Substitutions in a nanobody against smoothelin-like protein 2

The target is smoothelin-like protein 2 from the fish group Percomorphaceae, and the sequence used may represent a single domain. The site is a short stretch of helix and loop that mixes charged and hydrophobic side chains. Whenever a design is called better or worse here, the verdict comes from a computed structure and its predicted interface, not from a binding measurement.

Target sequence: MYEKNIEIQNFSSSWSDGMAFCALVHSFFPIEFDYTSLLPANRKQNFELAFGTAELKAGCDRLIEVDDMMIMGRKPDPMCVFTYVQSLYNHLRKFE

Starting nanobody, 112 residues: EVQLVESGGGLVQAGGSLRLSCVASGITLRNHYLAWYRQPPGNERDWVATIVDGILDYADSVKGRFTVSRDNAKNTLYLQMNSLEPEDTATYYCWDHNNSIWGQGTLVTVSS

Predicted complex (target, then binder):
């Protein structure tokens, strides 16, 4: 519980534009949206799409709000992001 | 009428110390996931420190210099900032993850 590794630290800037969230969700629901048309610059749109799709299709509650991700910028709390990514995966894997 | 209000910011010389406070009303901070962020002028808000239960975590840039703590009786989150550097100049915000609420911010200016 108290241990951190380099992979947890990567759950900050790498997830700050929403593309990684969309990639994760799209891998389980490839027909729900067109991943290849998404742009890193459209951060809010990306977060809304990923969080909303996971919530609607997989029942995954939003552990981080889109508006909070927008405020946090490029260096969000890596433990907070990691926790949500784990929750997303745990819900999404039921649809493999 | 839930709010977080930061205070304790100000102008300080490099090497100095400040203690920031974040007082909550309308909610209780006990056992909450709480964090400090800072926004340097013209930049995005960056994570500084987190306290949840007995776990404390810090951004690398502040480890050993900053300490986050909570006083449940006063419903207040603190950030003790020591050995301040000009790069610490920013508006500091507290965040309660459990309620998805931010404070209004307190400005810290560190002069060389």

Numbering runs sequentially along each chain and follows no antibody scheme. On the target, Asp68, Ile71, Met72, Pro78, Met79 and Cys80 lie in helices, while Leu63, Glu65 and the run from Gly73 to Asp77 lie in loops. The nanobody meets this surface with both its CDR loops and its framework. Every substitution is in the nanobody, and each variant is built from and compared with the incumbent, the best design so far.

The first variant combines Val52→His and Asp57→Met in CDR2. Val52 only grazes the target's Met79, and Asp57 has no lasting contact. The modelled interface is essentially unchanged, and the starting design remains the incumbent. His52 makes no steady contact, while Met57 packs against the target's Ile8 and Met79, so this added hydrophobic contact brings no net gain in this pairing.

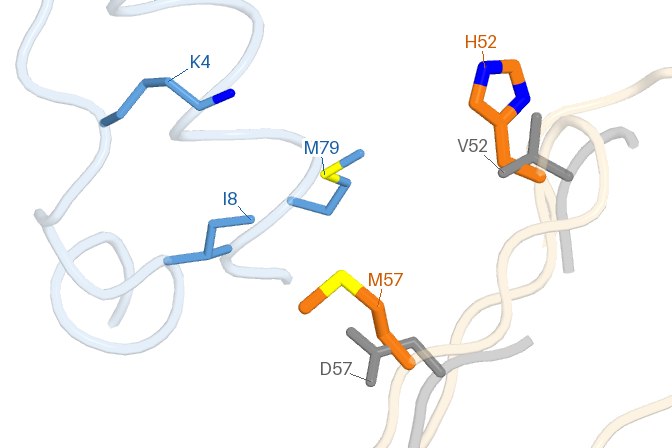
Asp57→Met and Val52→His near target Lys4, Ile8 and Met79, with old side chains gray, new ones orange and target residues blue. Only one of the repeated predictions is pictured each time, with dashes for its possible hydrogen bonds; the text goes by what most predictions agree on, which may be fewer bonds.

Next come Ile55→Lys in CDR2 and Trp95→Val in CDR3. Ile55 rests on the target's Tyr2, and Trp95 lies across its Asp68, Met72 and Cys80. The variant scores far below the incumbent, with no reliable binding arrangement. Valine probably cannot fill the space of the indole ring, though the new charge at 55 could also be responsible.

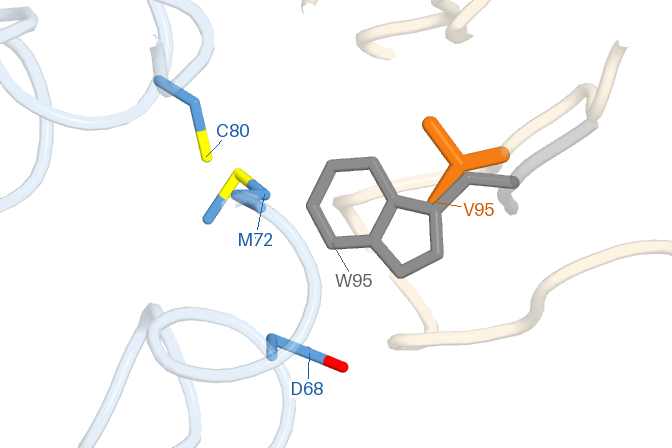
Trp95→Val beside target Asp68, Met72 and Cys80.

Tyr33→Phe in CDR1 is paired with Asp57→Met. Tyr33 hydrogen-bonds to the target's Asp77 and the backbone of Cys80, and packs against both residues and Met79, whereas Asp57 is free of the target. The modelled interface deteriorates sharply, and the nanobody cannot be placed with confidence. Since Met57 was tolerated earlier, suspicion falls on the loss of the tyrosine hydroxyl.

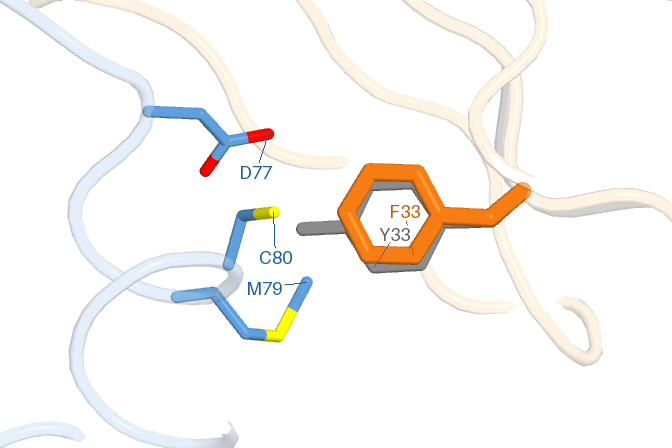
Tyr33→Phe, overlaid on the earlier pose, with target Asp77, Met79 and Cys80.

Ala35→Asn enlarges a CDR1 residue that just brushes the target's Asp77. This substitution is expected to reduce affinity greatly, and no dependable pose emerges. The larger side chain may crowd its present neighbours, but the contacts do not establish a cause.

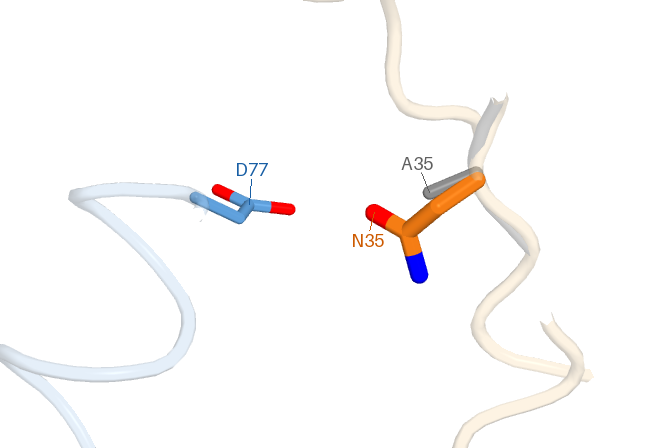
Ala35→Asn, overlaid on the earlier pose, with target Asp77.

Tyr33→Lys, Ala35→Ser and Asp57→His arrive together, replacing the tyrosine bonded to the target's Asp77 and Cys80, the alanine near Asp77, and the uninvolved aspartate. In silico the combination underperforms badly, leaving the docking uncertain. Lysine could in principle pair with Asp77, but it lacks the ring that packs there. The blame cannot be divided among the three substitutions.

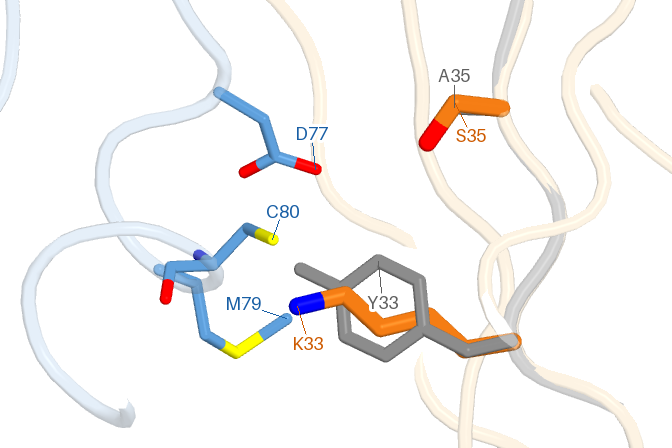
Tyr33→Lys and Ala35→Ser, overlaid on the earlier pose, with target Asp77, Met79 and Cys80.

Asp57→His is then made alone, at the CDR2 position where aspartate has no steady partner. The modelled interface improves, and this variant becomes the incumbent. His57 packs on the target's Met79, while the nanobody's Tyr33 gives up that contact. The ring may suit the methionine, but Met57 reached it too without a net benefit, so this contact is an incomplete explanation.

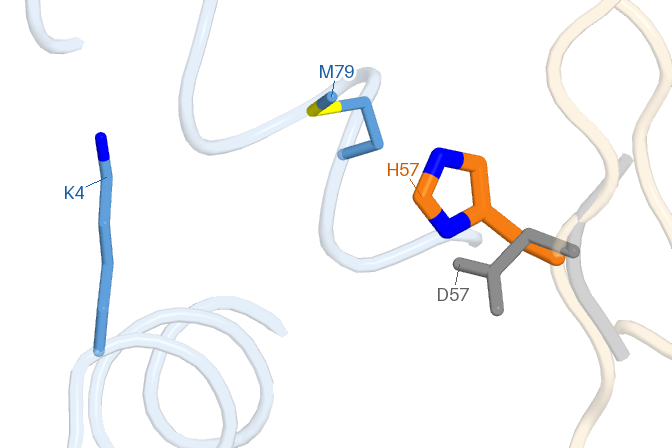
Asp57→His near target Lys4 and Met79.

The next variant carries Ala35→Asn, Thr50→His in CDR2 and His97→Lys in CDR3. Ala35 now has no steady contact, Thr50 hydrogen-bonds to the target's Asp77, and His97 bonds to the backbone of its Leu63 and packs on Cys80. The trio scores above the incumbent and is carried forward with His57.

His50 keeps the bond to Asp77 and adds packing on Asp77 and Met79. Lys97 preserves the contacts of His97, Asn35 lightly touches Asp77, and the nanobody's framework Tyr37 gains contact with the target's Pro76. Fuller packing around Asp77 is a plausible reason, although no single substitution can be credited. Asn35, harmful alone in the starting design, is evidently acceptable in this setting.

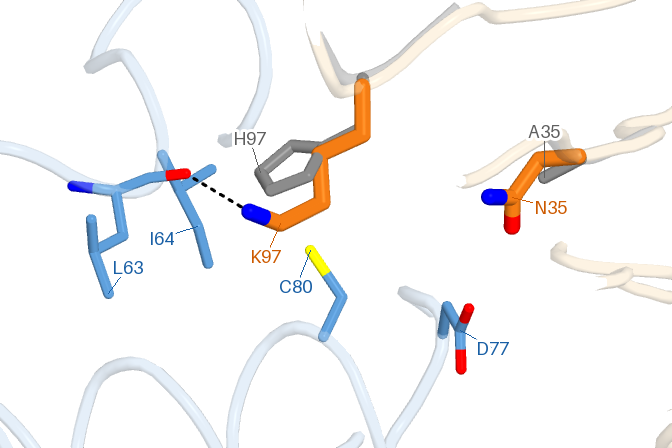
His97→Lys and Ala35→Asn with target Leu63, Ile64, Asp77 and Cys80.

Tyr33→Phe is now made by itself, at a residue that still packs on and hydrogen-bonds to the target's Asp77 and Cys80. Predicted affinity drops steeply, and no trustworthy complex is found. The two side chains differ only by a hydroxyl, which suggests that its hydrogen bonding is central to seating the nanobody.

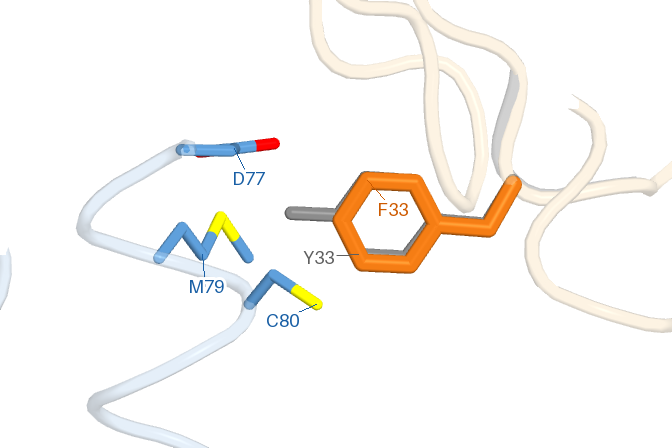
Tyr33→Phe, overlaid on the earlier pose, beside target Asp77, Met79 and Cys80.

Tyr33→Gln puts a polar amide in place of the same phenol on the target's Asp77 and Cys80. The result falls far below the incumbent, without a settled pose. Glutamine can form hydrogen bonds, but it probably lacks the reach and rigid packing surface of tyrosine.

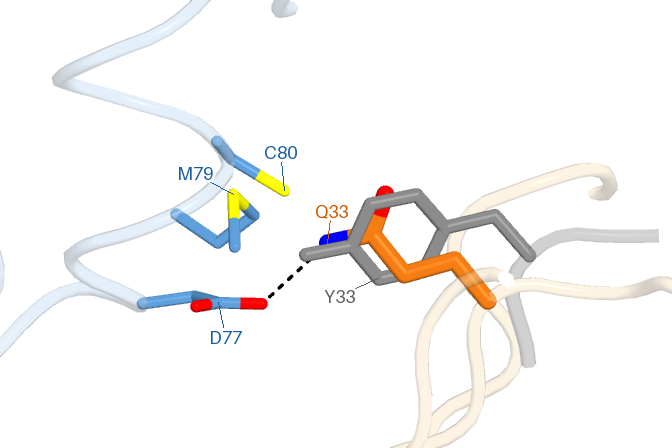
Tyr33→Gln with target Asp77, Met79 and Cys80.

Asn35→Tyr accompanies Ser100→Gly in CDR3. Asn35 sits at the edge of the target's Asp77, and Ser100 hydrogen-bonds to its Asp68. The modelled interface deteriorates severely, and the binding mode becomes uncertain. Tyrosine may be too bulky at 35, and glycine removes the serine hydroxyl while loosening the loop. Either could account for the loss.

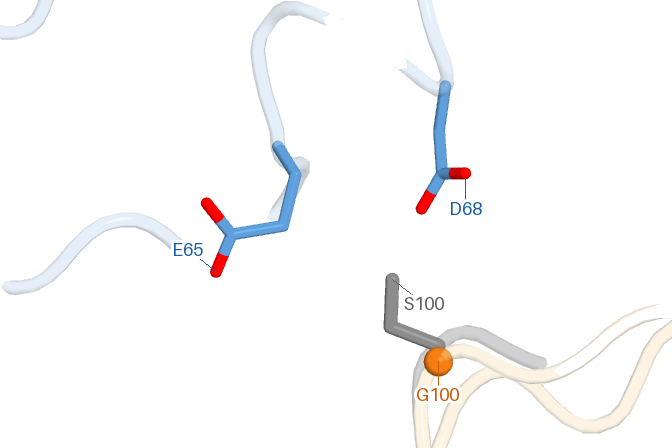
Ser100→Gly, overlaid on the earlier pose, with target Glu65 and Asp68.

Ser100→Tyr exchanges the small residue bonded to the target's Asp68 for a large one that also bears a hydroxyl. It underperforms by a wide margin in silico. Tyr100 packs on Asp68 without hydrogen-bonding to it. The nanobody's Trp102 also loses its bond to Asp68, and its Tyr37 and Trp47 lose contact with the target's Pro76. The ring appears to displace a polar network and shift the wider interface.

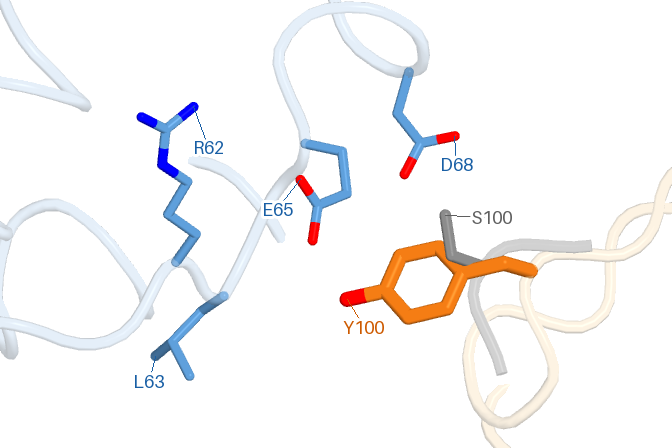
Ser100→Tyr among target Arg62, Leu63, Glu65 and Asp68.

Arg30→Ser in CDR1 is combined with His57→Asp, which restores the starting residue. Arg30 has no steady contact, and His57 by now only skims the target's Met79. The pair is expected to enhance affinity, and the variant becomes the incumbent. Neither new residue contacts the target steadily, but the nanobody's framework Glu44 regains a salt bridge with the target's Arg74 that the starting design had. Any effect seems indirect, and the local contacts do not explain it.

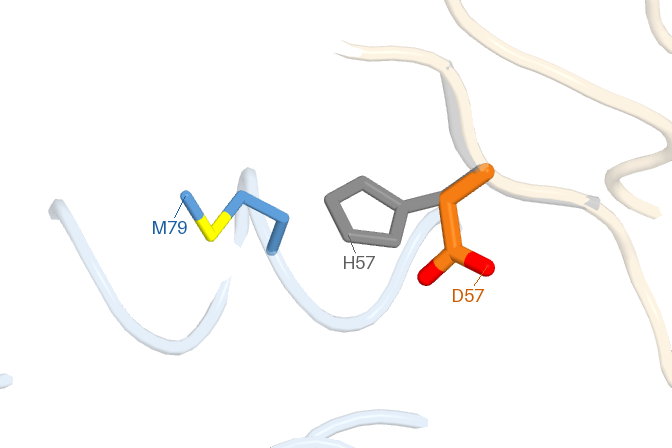
His57→Asp near target Met79.

Tyr33→Phe returns alongside His50→Tyr. Both old residues hydrogen-bond to the target's Asp77, with Tyr33 also engaging Cys80 and His50 packing on Asp77 and Met79. The variant scores far lower and yields no convincing pose. A hydroxyl at 50 does not make up for the one removed at 33, and since Phe33 was damaging alone, little can be said about Tyr50 itself.

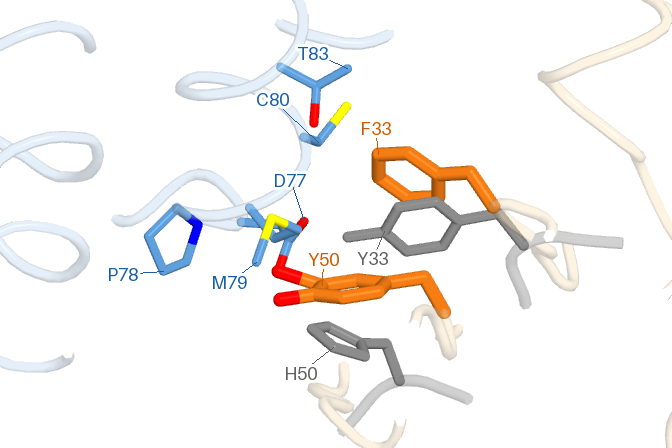
Tyr33→Phe and His50→Tyr with target Asp77, Pro78, Met79, Cys80 and Thr83.

His50→Ser, Trp95→Leu and Lys97→Ile follow. On the target, His50 engages Asp77 and Met79, Trp95 covers Asp68, Met72 and Cys80, and Lys97 reaches the Leu63 backbone and Cys80. A large reduction in affinity is predicted, and the nanobody's position is unresolved. Smaller side chains at 50 and 95 likely leave gaps, and isoleucine's side chain cannot hydrogen-bond, but these effects are not separable.

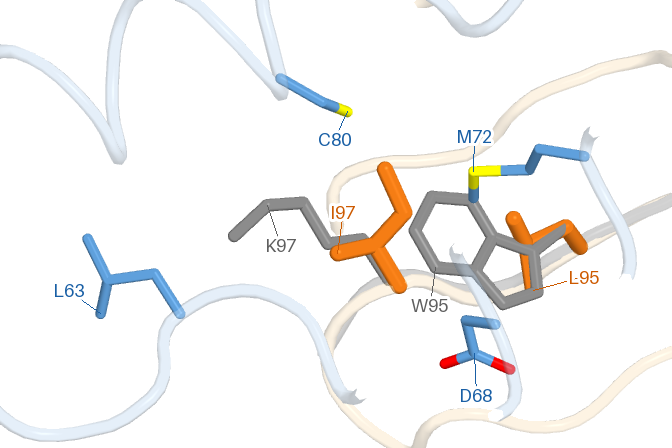
Lys97→Ile and Trp95→Leu, overlaid on the earlier pose, with target Leu63, Asp68, Met72 and Cys80.

Lys97→Asn shortens the side chain that bonds to the target's Leu63 backbone and packs on Cys80. It scores below the incumbent. Asn97 makes only glancing contact with either residue, and a hydrogen bond gained between the nanobody's Trp47 and the target's Asp77 does not compensate. Histidine and lysine both made the Leu63 bond, so reach probably matters as well as polarity.

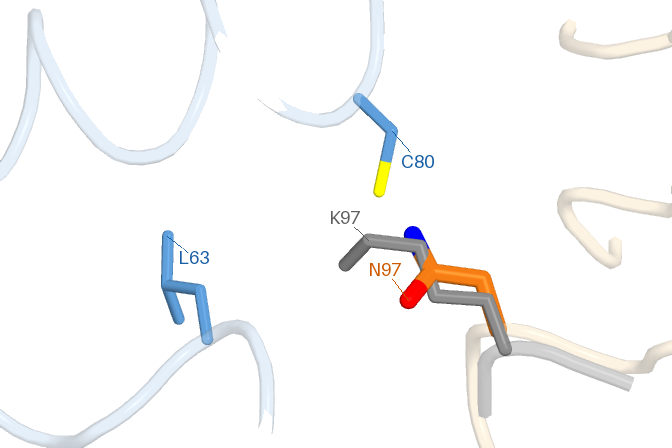
Lys97→Asn with target Leu63 and Cys80.

Tyr33→Asn and Lys97→Leu alter the tyrosine on the target's Asp77 and Cys80 and the lysine on its Leu63 and Cys80. The modelled interface deteriorates greatly. Asn33 has no steady contact, and Leu97 keeps the Cys80 packing without the backbone bond. Elsewhere in the nanobody, Asn35 packs on Asp77 and Arg45 forms a backbone hydrogen bond with Ile71, but Trp47 leaves Pro76 and Ser100 releases Asp68. The new contacts apparently cannot replace those lost.

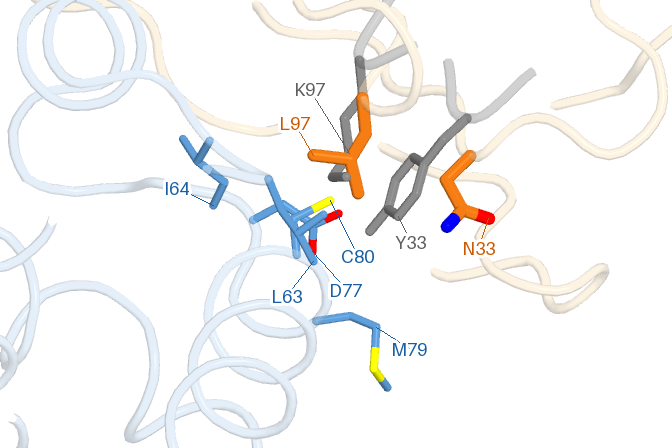
Lys97→Leu and Tyr33→Asn with target Leu63, Ile64, Asp77, Met79 and Cys80.

Tyr33→His offers another polar ring in place of the one bonded to the target's Asp77 and Cys80 backbone. In silico it underperforms heavily. His33 still bonds to Asp77 and packs on Met79 and Cys80, but misses the Cys80 backbone. The nanobody also loses the salt bridge from Glu44 to Arg74 and the bond from Lys97 to Leu63. The shorter ring likely cannot satisfy both of tyrosine's partners.

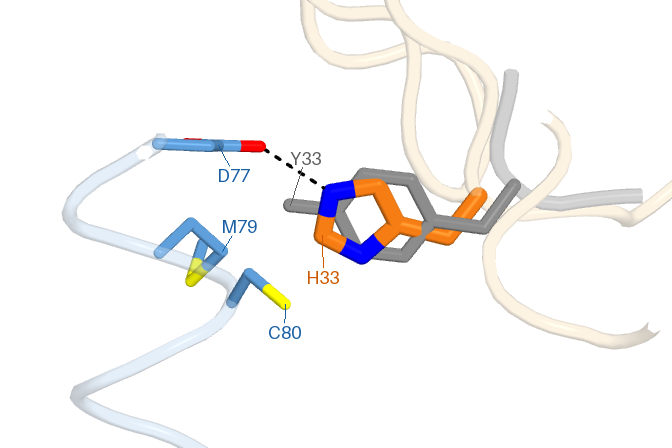
Tyr33→His with target Asp77, Met79 and Cys80.

The best design overall is the incumbent that emerged from Arg30→Ser and His57→Asp. It differs from the start by Arg30→Ser, Ala35→Asn, Thr50→His and His97→Lys, scores far above it, and has a confidently predicted interface.

Final sequence: EVQLVESGGGLVQAGGSLRLSCVASGITLSNHYLNWYRQPPGNERDWVAHIVDGILDYADSVKGRFTVSRDNAKNTLYLQMNSLEPEDTATYYCWDKNNSIWGQGTLVTVSS

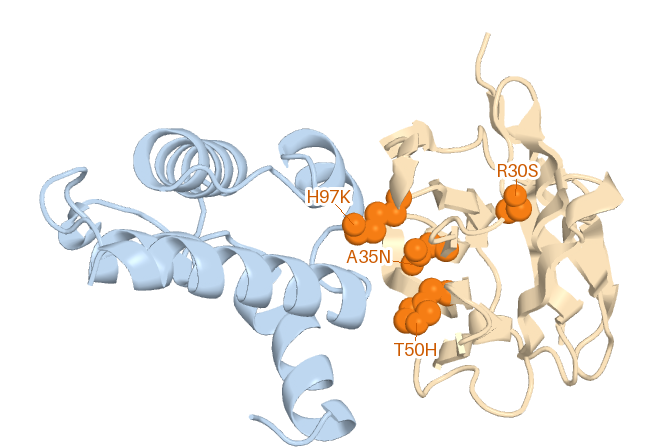
The final complex, with the target pale blue, the nanobody pale orange and side chains that differ from the start as orange spheres.

The predictions favor a binder built around the target's Asp77 and Cys80. Nanobody position 33 calls for tyrosine, whose ring packs there while its hydroxyl appears to bridge Asp77 and the Cys80 backbone. Histidine at 50 adds bonding to Asp77 and packing on Met79, though its benefit, like that of Asn35, is seen only in combination. Position 97 favors a hydrogen-bond donor long enough to reach the Leu63 backbone, such as lysine or histidine. Position 100 favors a small polar serine against Asp68, and the broad ring of Trp95 seems worth keeping, although it was never replaced alone.

The unaltered framework supplies the rest of the modelled interface. Tyr37 and Trp102 cover the target's Met72, Arg45 and Trp102 meet Ile71, Glu44 pairs with Arg74, and Asp46 and Trp47 lie along the stretch from Lys75 to Pro78. The predictions argue against replacing Tyr33, adding bulk at 100 or shortening 97 to asparagine, and they give little reason to trade these contacts for extra packing at peripheral positions such as 57.